# Tuning an antibody Fv against a Flavobacteriaceae acyl carrier protein

The starting design is an antibody Fv that sits against the helices and acidic loops of an acyl carrier protein from Flavobacteriaceae, making most of its contacts through the heavy chain. All structures and binding effects here are computed and would need confirming at the bench.

Target: MKEQLIAIVKEALELENENVSLTDHLSSYESWDSLGRLSLMALIDESFDIQLSDEEFNSFETIEDLHKALVAKKQ

Starting Fv: VH: QVQLQQSGTELVMPGASVKMSCKASGYEFTLTSMHWVKQRPGQGLEWIGSIKPRNGATSHNEKFKGKATLTVDESSSTAYMQLSSLTSEDSAVYFCSRMTFRYRSLAYWGQGTSVTVSS VL: DIVLTQSPAILSVSPGERVSFSCRASQNVGKSLHWYQQRTNESPRLIIKYASILQSGIPSRFSGSGSGTDFTLSINSVESEDIADYYCQQSFTTLLTFGGGTKLELK

Numbering runs sequentially along each chain, not by an antibody scheme. In CDR-H1, heavy L31 and T32 rest on the target helix carrying E11. CDR-H3 reaches across to the target's L35 to L43 stretch, and heavy R98 forms salt bridges with target E11 and E16. Each design is compared with the baseline, meaning the best design so far.

## CDR-H3 and the light-chain framework

The heavy R102->Y variant is predicted to bind the target far worse. In CDR-H3, the arginine lies against target E14, S31 and L35, hydrogen bonds to the S31 backbone and forms a salt bridge with D33. With tyrosine, no reliable binding pose emerges, plausibly because a neutral ring cannot replace a flexible cation in this acidic spot.

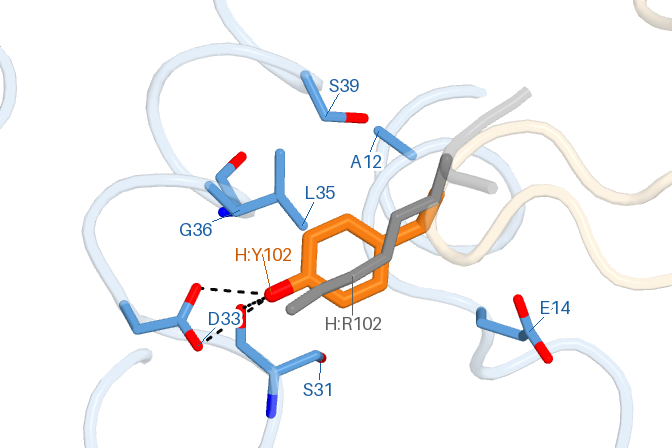
Heavy R102->Y near target E14, S31, D33 and L35, with the old side chain gray, the new one orange and target residues blue. Dashes in these pictures mark polar contacts in a single prediction; the text goes by what most predictions agree on, which may be fewer bonds.

With heavy Y103->F, one residue along, the Fv should bind about as avidly as the baseline. Both rings lean on target E14 and L35, so the hydroxyl appears dispensable. The baseline keeps its tyrosine.

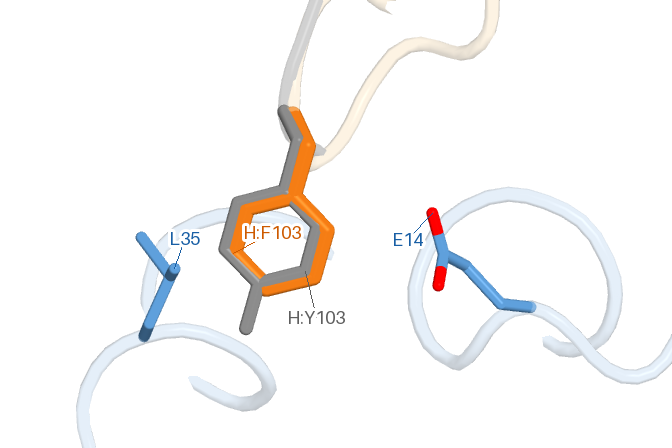
Heavy Y103->F beside target E14 and L35.

Putting heavy R102->H into the baseline greatly loosens its predicted grip. The complex no longer settles into a clear pose. Histidine is shorter than arginine and mostly uncharged at neutral pH, so it is probably a poor partner for target D33.

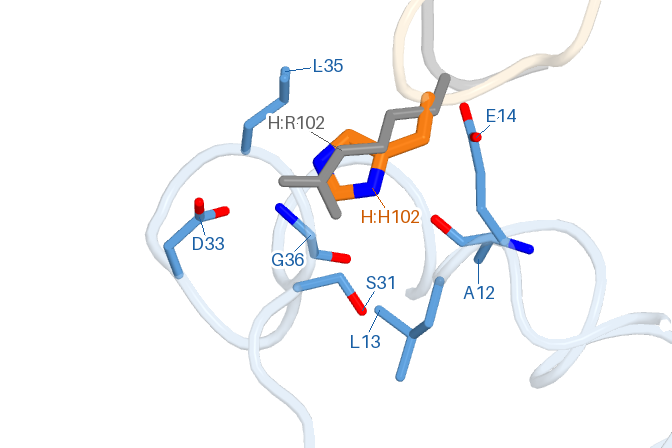
Heavy R102->H with target E14, S31, D33 and L35.

Judged against the baseline, the light K49->H variant has a much looser modelled hold. This framework lysine forms a salt bridge with target E14, and with histidine the Fv cannot be placed with confidence. Losing both charge and reach is the likely reason.

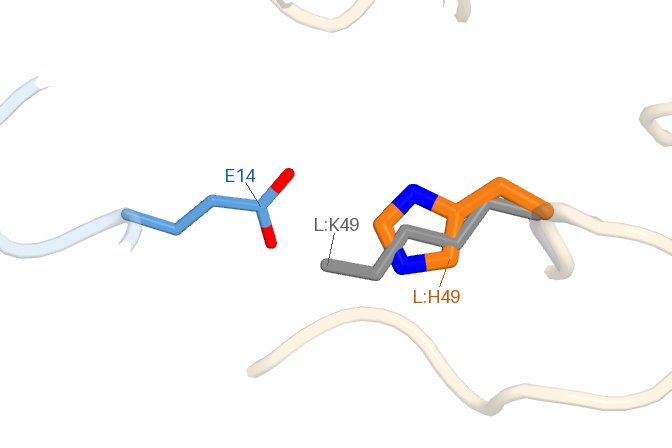
Light K49->H near target E14, with the variant laid onto the earlier design's pose.

Heavy Y103->I probably makes a far worse binder. Where the ring covered target E14 and L35, isoleucine yields no trustworthy arrangement. Since phenylalanine is tolerated, the position seems to need a broad aromatic face, which a branched aliphatic group lacks.

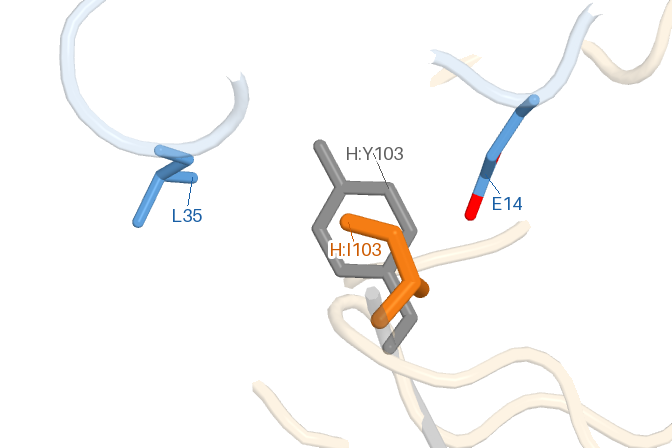
Heavy Y103->I beside target E14 and L35.

If light K49->R is made, binding is expected to improve. The salt bridge to target E14 remains, while elsewhere heavy R54 gains a hydrogen bond to target S47 and heavy Y108 loses one to target E16. Arginine's longer reach and forked, charged tip may suit the carboxylate better. This design becomes the baseline.

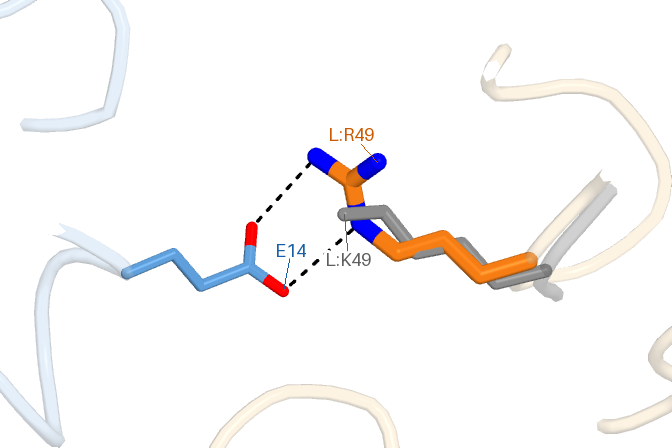
Light K49->R with target E14.

## Heavy positions 100 to 102

The heavy F101->H variant is predicted to bind about as well as the baseline. The phenylalanine touches target E11, S39, A42 and L43, and its backbone hydrogen bonds to E11. Histidine gives up A42 but adds a hydrogen bond to S39, and heavy V2 slips off target E16. The gains and losses seem to cancel, and the baseline is unchanged.

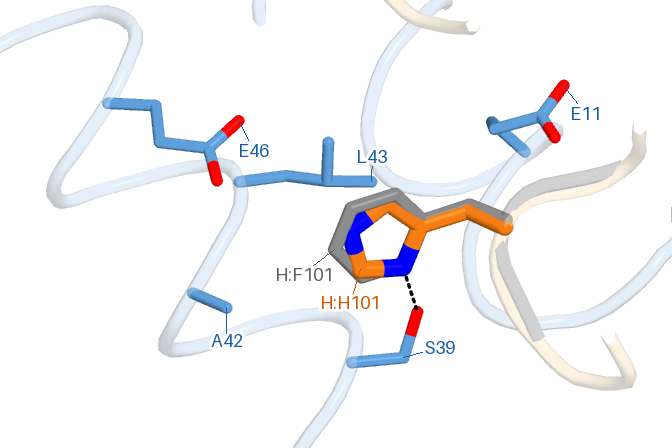
Heavy F101->H among target E11, S39, A42 and L43.

An Fv with heavy F101->Y should bind less avidly than the baseline. Tyrosine keeps the phenylalanine's contacts and reaches target E46 with a hydrogen bond. Heavy R54 also trades its bond to target S47 for a salt bridge with E46. These contacts look favorable and don't explain the drop, so phenylalanine stays despite them.

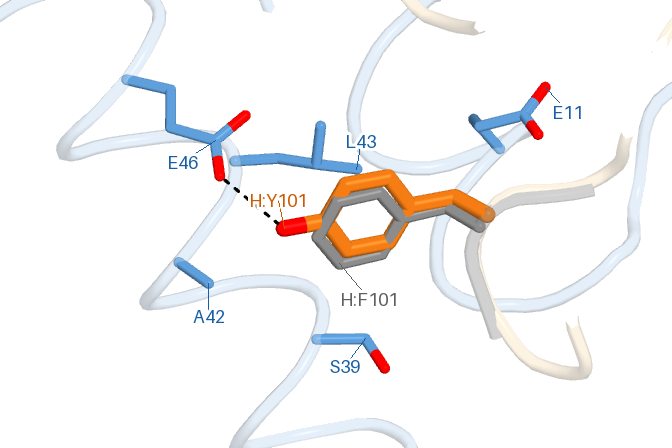
Heavy F101->Y with target E11, S39, L43 and E46.

Introducing heavy R102->K tightens the predicted grip. Lysine preserves the salt bridge to target D33, the bond to the S31 backbone and the contacts with E14 and L35. It now lies against G36 rather than S31, while heavy R54 loses its bond to target S47. Given the tyrosine and histidine results, the site seems to want a long cation, and the slimmer one may fit better. The lysine joins light R49 in the baseline.

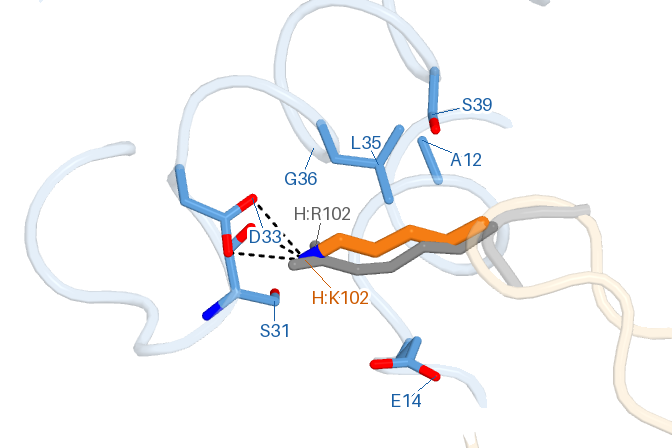
Heavy R102->K with target S31, D33, L35 and G36.

With heavy T100->Y and F101->Y together, the computed hold is far looser than the baseline's. The threonine only grazes target E11 and E16, whereas its replacement lies against E14 and E16 and hydrogen bonds to E16. Heavy Y101 again reaches target E46. The added contacts don't account for the loss. F101->Y was unfavorable on the previous baseline, but the share due to T100->Y is unknown.

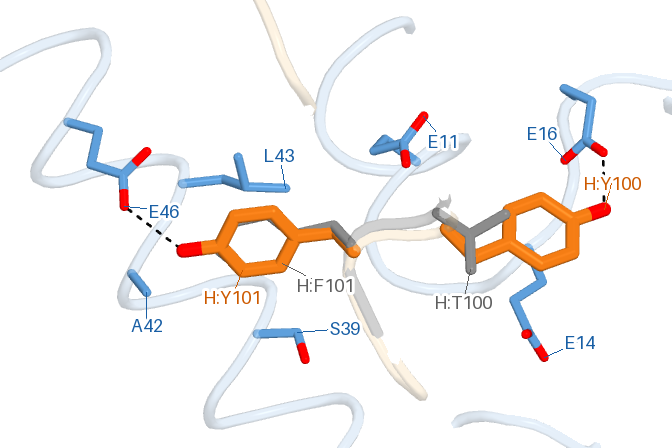
Heavy T100->Y and F101->Y with target E11, E14, E16 and E46.

## CDR-H2 and CDR-H1

Heavy K52->H, in CDR-H2, probably gives a worse binder. Neither residue makes lasting contact with the target, so the contacts offer no explanation. Removing a positive charge near an acidic protein could matter, but that is a guess.

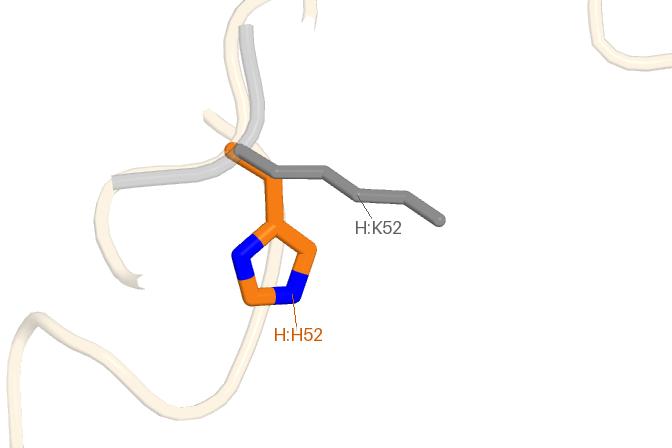
Heavy K52->H, with no target residue close enough to draw.

If heavy L31->T is made, predicted binding is badly compromised. This CDR-H1 leucine nestles against target A7, I8 and E11, and the threonine variant has no dependable pose. A shorter, more polar side chain probably cannot cover that largely nonpolar patch.

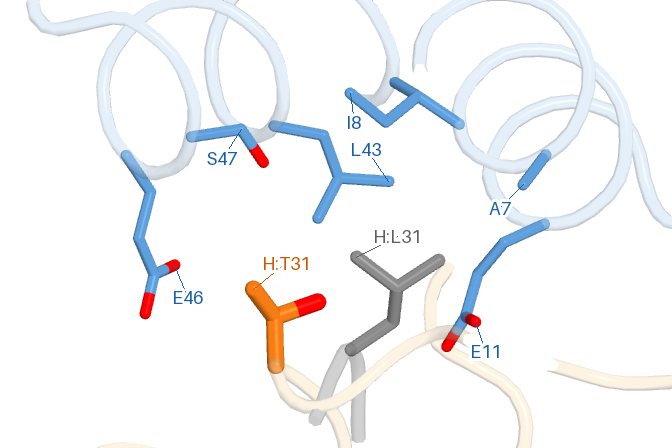
Heavy L31->T near target A7, I8 and E11.

The heavy L31->A variant is predicted to bind far worse too, and its placement is again uncertain. Alanine adds no polar group, which suggests that both substitutions suffer from losing leucine's nonpolar bulk against target A7 and I8.

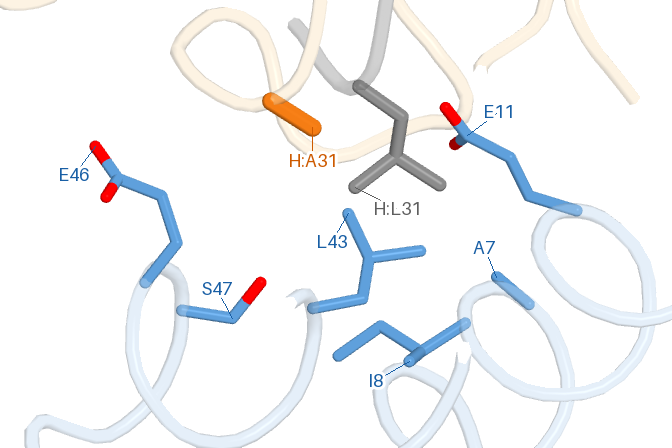
Heavy L31->A near target A7, I8 and E11.

## CDR-H3 and its neighboring loops

The Fv with heavy F101->H and A107->K should bind more avidly than the baseline. Histidine again swaps the target A42 contact for a hydrogen bond to S39. The alanine, further along CDR-H3, had no stable contact, but lysine forms a salt bridge with target E16. Elsewhere, heavy R54 regains target S47, heavy K102 touches target S39 and light Y50 meets target L35.

The new charge pair is a plausible contributor, as F101->H was neutral on an earlier baseline. However, A107->K is never tested alone, so the gain belongs to the pair. Both mutations carry forward.

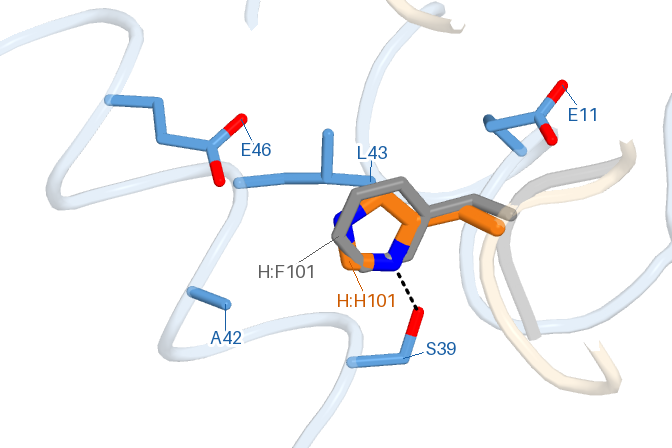
Heavy F101->H with target E11, S39, A42 and L43.

Adding heavy H101->L and light Y50->V to the baseline sharply weakens its modelled grip, and no convincing pose remains. Leucine cannot make histidine's side-chain hydrogen bond to target S39, and valine removes the CDR-L2 ring that rested on target L35. Phenylalanine managed without that bond, so lost ring surface is a likelier cause, though either mutation could be responsible.

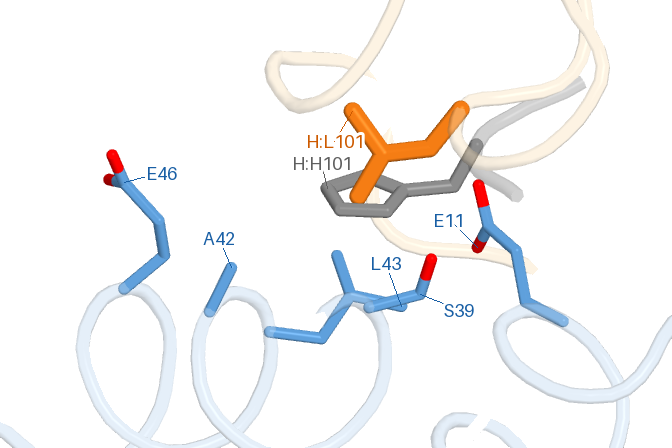
Heavy H101->L with target E11, S39 and L43.

Against the baseline, heavy R54->Y with K102->Y has a much looser predicted hold. The pair replaces the CDR-H2 arginine bonded to target S47 and the lysine paired with target D33, leaving the pose unresolved. Tyrosine at heavy 102 was already very costly alone, so this says little about heavy 54.

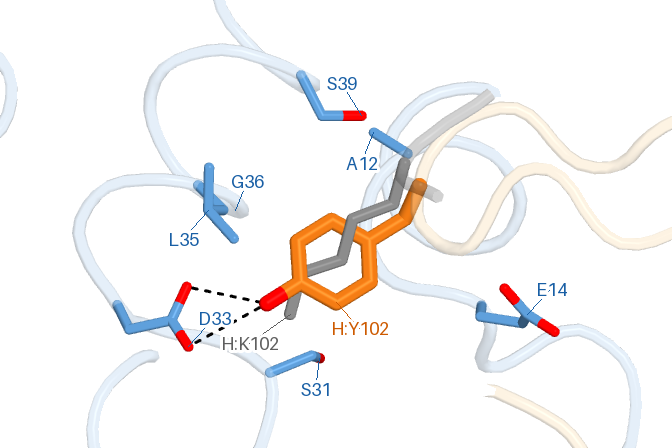
Heavy K102->Y with target S31, D33, L35 and G36.

Heavy T32->S with K102->G probably makes a far worse binder, and its docking is unclear. Serine trims a methyl from the CDR-H1 residue touching target E11. Glycine removes the whole side chain that reached target S31 and D33, and may make the loop floppier. That fits the apparent need for a cation there, but the two effects cannot be separated.

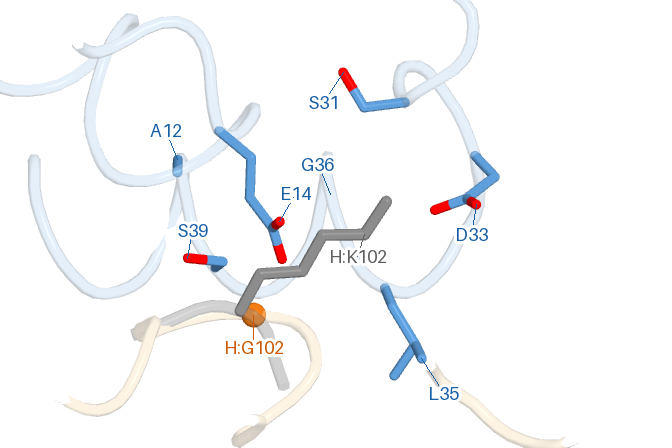
Heavy K102->G with target S31, D33, L35 and G36.

## The interface as a whole

The best design carries light K49->R plus heavy F101->H, R102->K and A107->K. It is predicted to bind far better than the starting Fv, with a confidently modelled interface.

Final Fv: VH: QVQLQQSGTELVMPGASVKMSCKASGYEFTLTSMHWVKQRPGQGLEWIGSIKPRNGATSHNEKFKGKATLTVDESSSTAYMQLSSLTSEDSAVYFCSRMTHKYRSLKYWGQGTSVTVSS VL: DIVLTQSPAILSVSPGERVSFSCRASQNVGKSLHWYQQRTNESPRLIIRYASILQSGIPSRFSGSGSGTDFTLSINSVESEDIADYYCQQSFTTLLTFGGGTKLELK

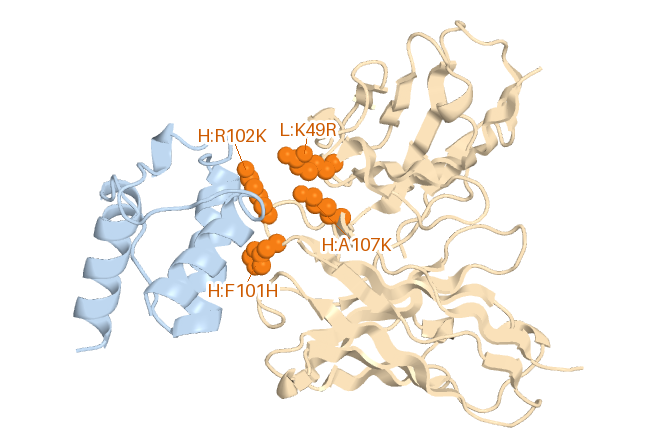
The whole final complex, with the target pale blue, the binder pale orange and side chains that differ from the start as orange spheres.

The predictions favor long, positive side chains facing this target's carboxylates, especially lysine at heavy 102 for target D33 and arginine at light 49 for target E14. The best model also pairs heavy R98 with target E11 and heavy K107 with target E16, though neither is tested on its own.

Around those charges, they favor leucine at heavy 31 against target A7 and I8, tyrosine or phenylalanine at heavy 103 against target L35, and histidine or phenylalanine at heavy 101 near target S39 and L43.

They argue against shrinking heavy L31, putting isoleucine at heavy 103, or trading the cations at heavy 102, light 49 or even the non-contacting heavy 52 for largely neutral rings. Tyrosine at heavy 101 is also disfavored, a reminder that an extra hydrogen bond need not improve predicted binding.